Side-chain swaps in a minibinder against an MmcB-related protein

The target was the DNA repair protein MmcB-related protein from Alphaproteobacteria.

Target sequence: MTTEGGAAGVNRLEGIARDQAARVLARGLTRHLYQLGMTAIPEVVLPNGRRADLAALGRTGEIWIIEIKSSVEDFRTDTKWRDYRAYCDRFFFASHIDVPQDIFPEDAGFILCDGFGAGIIRHIDRQPVPAPTRKALTIELARLASLRLMTLTDPDARFHDGF

Starting binder sequence: MTEEKRKELTEYLQDVYMFYVARLRKNADLPKKEKKRVVKNGLEVAYAMVANAAEFHNVPEDLKLFDELYKEFKKKLFAQI

Nothing was measured: all structures and effects on binding were computed predictions.

Round 1. With V16F/R37K/V45S/H57N, the binder ranked far lower than the starting design, which remained the baseline. Binder V16 had rested against target F116, and binder V45 against target L112, D114 and A118. The binder's R37 and H57 had hydrogen-bonded to the target backbone at I97 and Q35, respectively. The variant could not be placed reliably, so its contacts were unknown, although a small, polar serine seemed ill suited to the largely nonpolar patch beneath position 45.

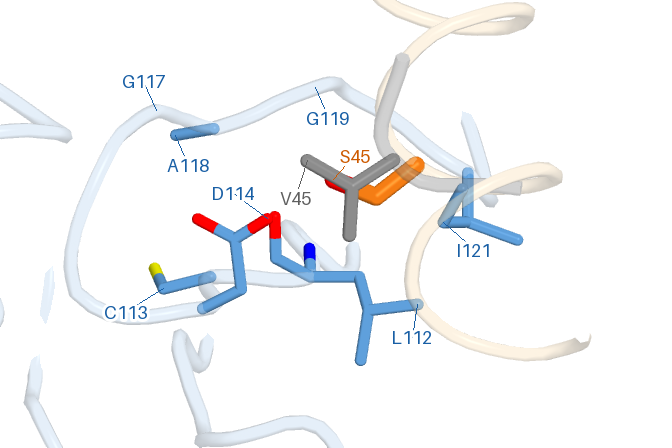
V45S, with the variant laid onto the baseline pose, showing the old side chain in gray, the new in orange and target residues including L112, D114 and A118 in blue. Throughout, dashed lines are the polar contacts of just the one model drawn; the discussion ignores those that don't recur across predictions.

Round 2. F19S/A48Q/M49Q/N52H was predicted to weaken binding greatly and was dropped. The swaps removed an aromatic ring lying against target N11, D114 and F116, and altered the face of binder helix 2 that met target H32, Q35, G119 and I120. No dependable binding geometry emerged. Lost ring packing, or crowding where glutamine replaced alanine opposite target G119, may have contributed.

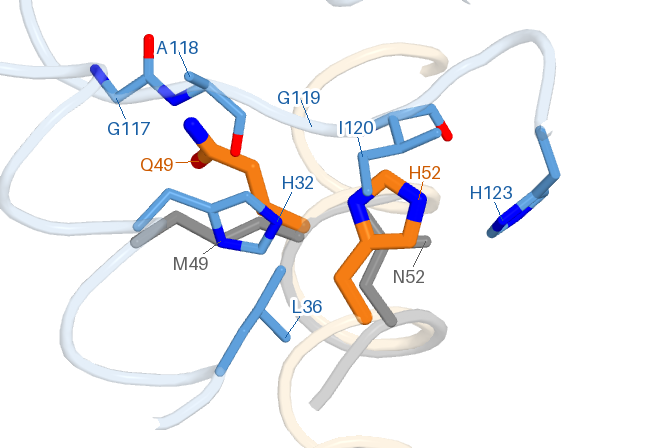
M49Q and N52H near target H32, A118 and I120, with the variant laid onto the baseline pose.

Round 3. Under F19Y/R23M/V45I/F56V the modelled interface deteriorated, and the baseline stood. In binder helix 1, R23 had formed a salt bridge with target D98 and a hydrogen bond to the backbone of target N11; methionine found no lasting partner. Binder Y19 bonded to the backbone of target G115 but left N11 and D114, while the smaller V56 kept target L36 and lost G37. The binder shifted, and these losses apparently outweighed the added reach of its I45 to target C113.

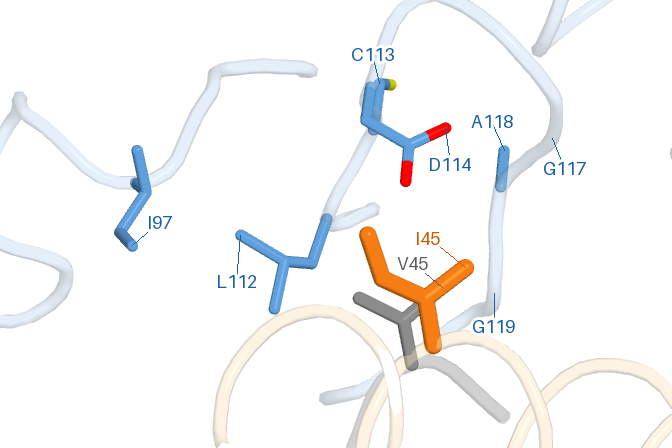
V45I beside target L112, C113, D114 and A118.

Round 4. R37K/V45I/M49Q/N52Q ranked far lower and was set aside. Binder K37 only grazed target I97, where arginine had bonded to the backbone. Elsewhere, binder Y20 lost target I97 and binder R23 lost target N11. The other swaps looked benign: I45 reached target C113, Q49 bonded to the backbone of target A118, and Q52 preserved the asparagine's contacts. The cost may therefore have arisen around target I97 and N11, though the contacts did not readily explain its size.

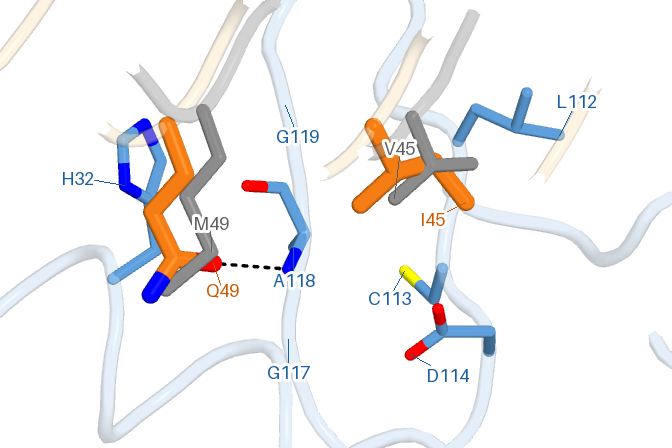
V45I and M49Q with target H32, L112, C113 and A118.

Round 5. E44K/V45I/N52Q/V59M was predicted to strengthen binding and became the baseline. In binder helix 2, I45 extended the valine's footprint to target C113 and G117, and Q52 retained hydrogen bonds to target H32 and the I120 backbone. Binder K44 stayed against target I121 but gave up L112 and Q101, both of which binder N41 took over while losing its bond to the target I97 backbone. Binder M59, in a loop, made no stable contact. Fuller packing was a plausible benefit, but V45I/N52Q had also appeared in round 4, so the accompanying swaps mattered.

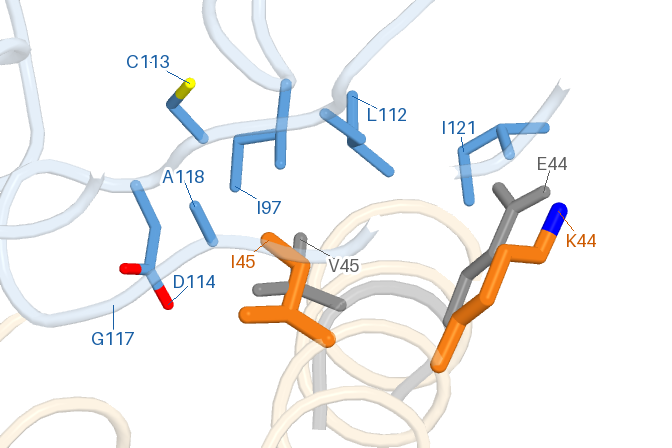
V45I and E44K among target L112, C113, G117 and I121.

Round 6. The variant M49Y/Q52N/F56L ranked lower than the new baseline and was not kept. Binder Y49 touched target H32 and Q35, leaving the G117 and A118 that methionine had covered, and binder L56 no longer reached target G37. Binder N52 kept the same hydrogen-bond partners as glutamine. The binder also moved, breaking its R23 salt bridge to target D98 and its N41 bond to target Q101. A rigid ring at position 49 may have fitted less easily than a flexible chain.

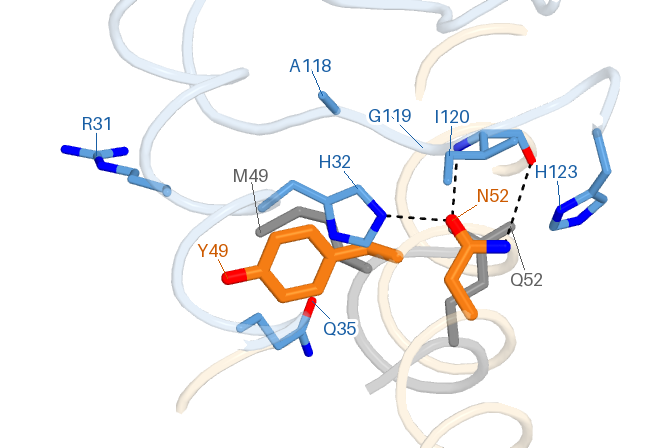
Q52N and M49Y facing target H32, Q35 and I120.

Round 7. With R23Q/R37V/F56Y the modelled interface deteriorated sharply, leaving the baseline in place. The binder's arginines had each paired with target D98 and bonded to the target backbone, R23 at N11 and R37 at I97. Neither replacement engaged the target, and binder N41 lost its bond to target Q101. Binder Y56 preserved the contacts with target L36 and G37, so the combined loss of positive charge near D98 was the likelier cause.

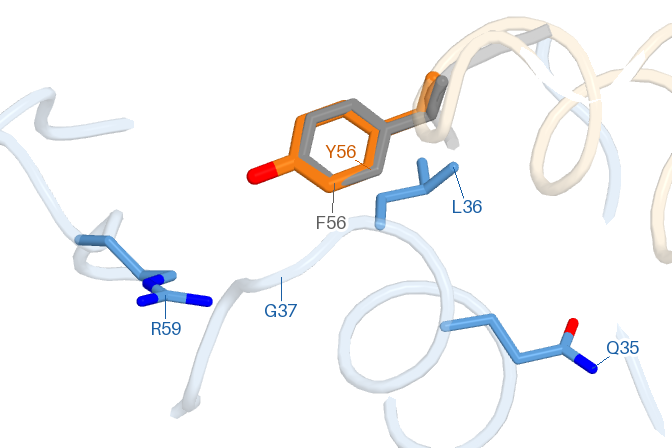
F56Y next to target Q35, L36 and G37.

Round 8. R23N/N27Q/N41W/A53I was predicted to weaken binding severely and was discarded. Binder N23 made none of the arginine's contacts, and Q27, in a binder loop, lost the hydrogen bond to target R12. Binder W41 still lay against target I97 and L112 but did not bond to Q101. Although binder I53 added contact with target H32, the pose shifted and binder D15 parted from target F116. Extra nonpolar bulk seemed a poor exchange for these polar links.

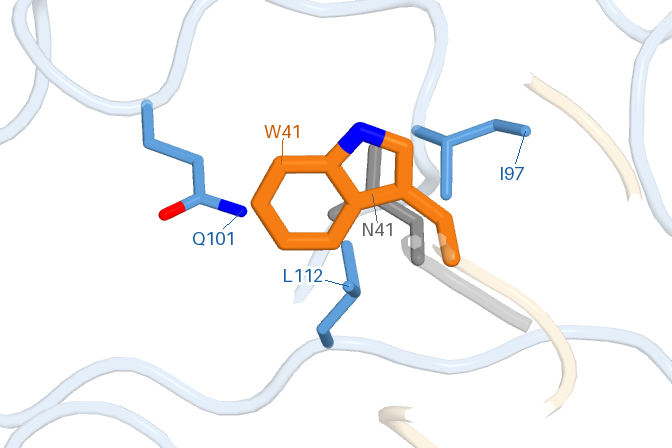
N41W with target I97, Q101 and L112.

Round 9. The swaps L30Q/R37Y/H57L ranked far lower, and the baseline held. Binder L30 had only brushed target R12, whereas binder R37 had engaged target I97 and D98, and binder H57 had bonded to the backbone of target Q35. A leucine side chain cannot make that bond, and tyrosine at position 37 may have been awkward to accommodate. The variant's placement was too uncertain to test either idea.

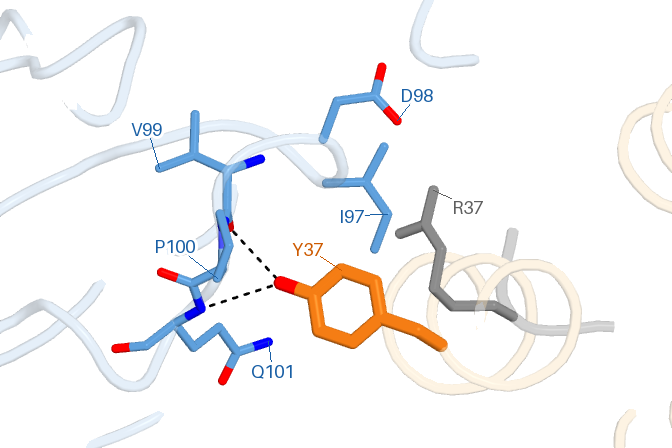
R37Y near target I97, D98 and Q101.

Round 10. I45V/Q52N/M59V restored three starting residues, and the modelled interface deteriorated, so the reversal was not adopted. Binder V45 fell short of target C113 and G117, N52 kept its hydrogen bonds, and V59 stayed clear of the target. Binder R37 also lost its bond to target I97, and binder N41 its contact with target L112. Since K44 remained, E44K alone could not account for the full gain of round 5. The contacts pointed most directly to isoleucine's extra carbon, without isolating it.

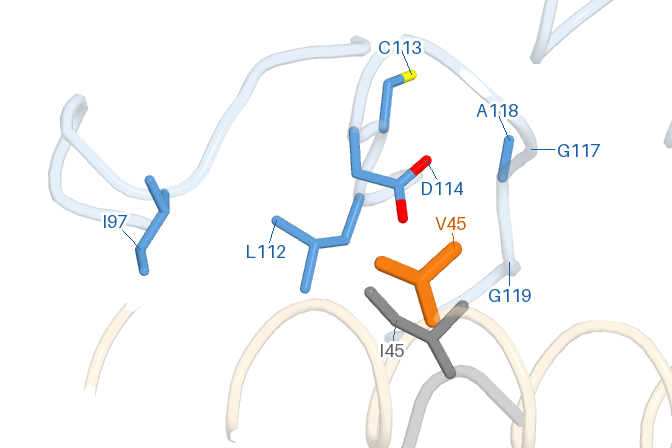
I45V over target L112, C113, G117 and A118.

Round 11. F19I/R23W/F56E/M59S was predicted to weaken binding greatly and went no further. Binder F19 had covered target G9, D114 and F116, with R23 nearby linking target N11 and D98. The swaps removed both side chains and put a carboxylate where binder F56 had met target L36 and G37. Disturbing both ends of the interface probably cost too much, but no trustworthy complex was obtained to show how.

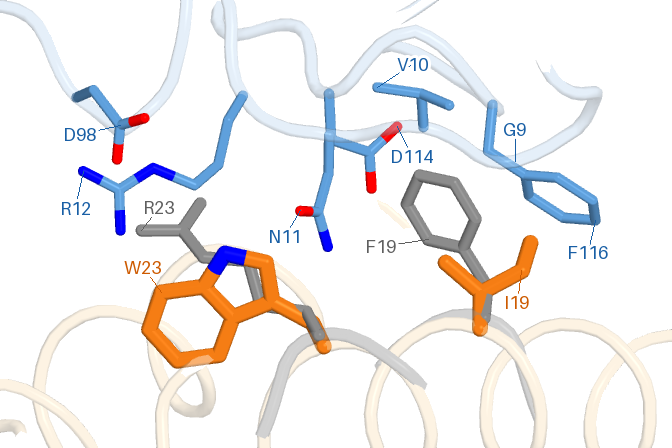
F19I and R23W near target N11, D98 and F116, with the variant laid onto the baseline pose.

Round 12. The binder carrying R37K/N41Q/Y70F/Q80E ranked far lower and was dropped. Its K37 scarcely reached target I97 and did not reproduce the salt bridge to D98, despite keeping the charge. Its Q41, one methylene longer than asparagine, retained target I97 but lost L112 and the bond to Q101. Positions 70 and 80, in binder helix 3, had no stable target contact before or after, though an indirect effect could not be excluded.

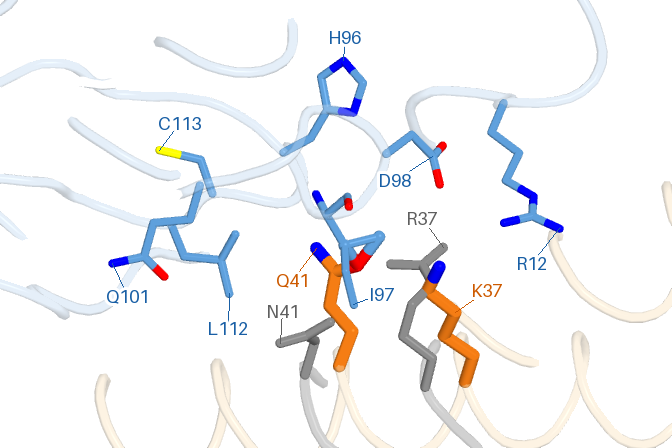
N41Q and R37K beside target I97, D98, Q101 and L112.

Round 13. With L30V/R37I/M49Q the modelled interface improved, and this variant became the baseline. Binder Q49 stayed against target H32 and added a hydrogen bond to the backbone of target A118, while binder Y20 regained contact with target I97. Neither V30 nor I37 held on to the target, so the contacts of binder R37 were dispensable here, where R23 still paired with target D98. The new hydrogen bond may have helped, but it had also formed in round 4 and was not sufficient by itself.

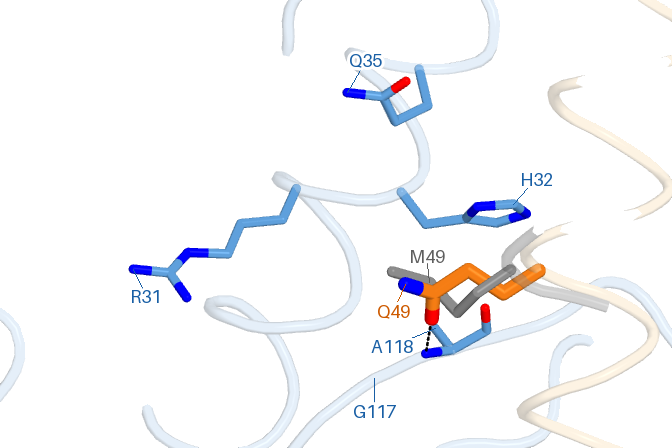
M49Q with target H32, G117 and A118.

Round 14. D15H/R23W/I45S/F56K ranked lower than that baseline and was not carried forward. The binder adopted a different pose, in which its W23 lay against target L112 and I121 and bonded to Q101, abandoning the arginine's partners. Binder S45 left the patch around target L112 to bond with Q35, binder H15 bonded to target D114, and binder K56 found no steady partner. The new hydrogen bonds apparently did not repay the loss of the earlier arrangement.

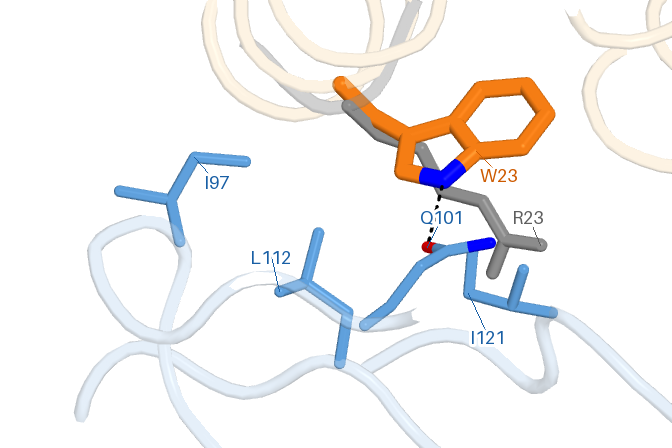
R23W near target Q101, L112 and I121, with the old binder laid onto the new pose.

Round 15. L9F/F19Y/Q49G was predicted to weaken binding sharply, and the baseline was retained. Binder F19 had spread across target G9, V10, N11, D114 and F116, whereas tyrosine touched only D114, and binder R23 also lost target N11. Binder G49 gave up the bond to target A118 and made only glancing contact; position 9 remained off the interface. As in round 3, tyrosine coincided with withdrawal from target N11, suggesting that its hydroxyl was poorly accommodated.

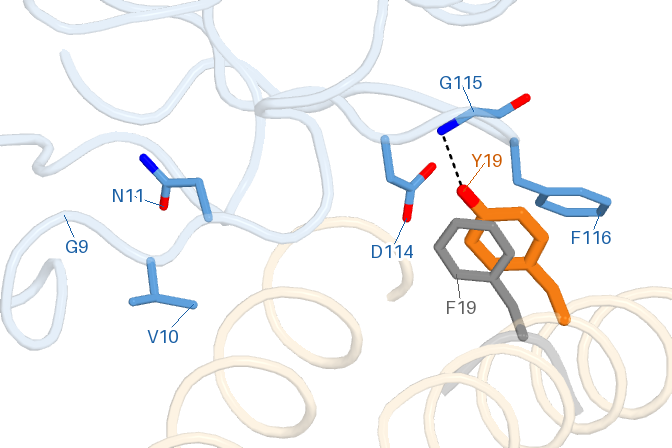
F19Y among target G9, V10, N11, D114 and F116.

The best design overall was that of round 13, which ranked far higher than the start and had a confidently predicted interface. It combined the swaps of rounds 5 and 13: L30V/R37I/E44K/V45I/M49Q/N52Q/V59M.

Final binder sequence: MTEEKRKELTEYLQDVYMFYVARLRKNADVPKKEKKIVVKNGLKIAYAQVAQAAEFHNMPEDLKLFDELYKEFKKKLFAQI

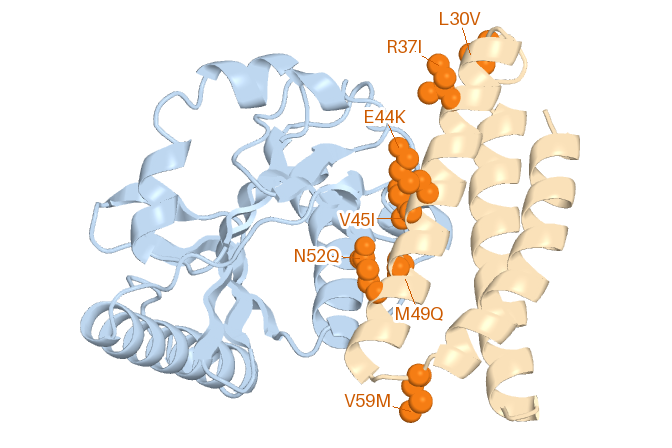
The final complex, with the target in pale blue, the binder in pale orange and side chains that differ from the start as orange spheres.

Because swaps always came in groups, the preferences at single positions were inferences. On binder helix 1, the predictions favored phenylalanine at 19 against the target loops bearing N11 and F116, and arginine at 23 to link target N11 and D98. Binder D15 and V16 against target F116, Y20 bonded to target D114, and loop residue N27 bonded to target R12 completed that side.

On binder helix 2, they favored a short amide at 41 for target Q101 and a branched nonpolar residue, preferably isoleucine, at 45 over target L112, C113 and A118. Lysine at 44 lay along target I121, and a small alanine at 48 faced target G119. Glutamines at 49 and 52 met target H32 and the backbone at A118 and I120. Beyond that helix, the preferred residues were phenylalanine at 56 over target L36 and G37, and histidine at 57 for the backbone of target Q35.

The predictions disfavored every variant that replaced binder F19, R23, N41, F56 or H57, as well as those with serine at 45, tyrosine or glycine at 49, or lysine at 37. They tolerated isoleucine in place of R37 in a binder whose R23 still supplied a positive partner for target D98.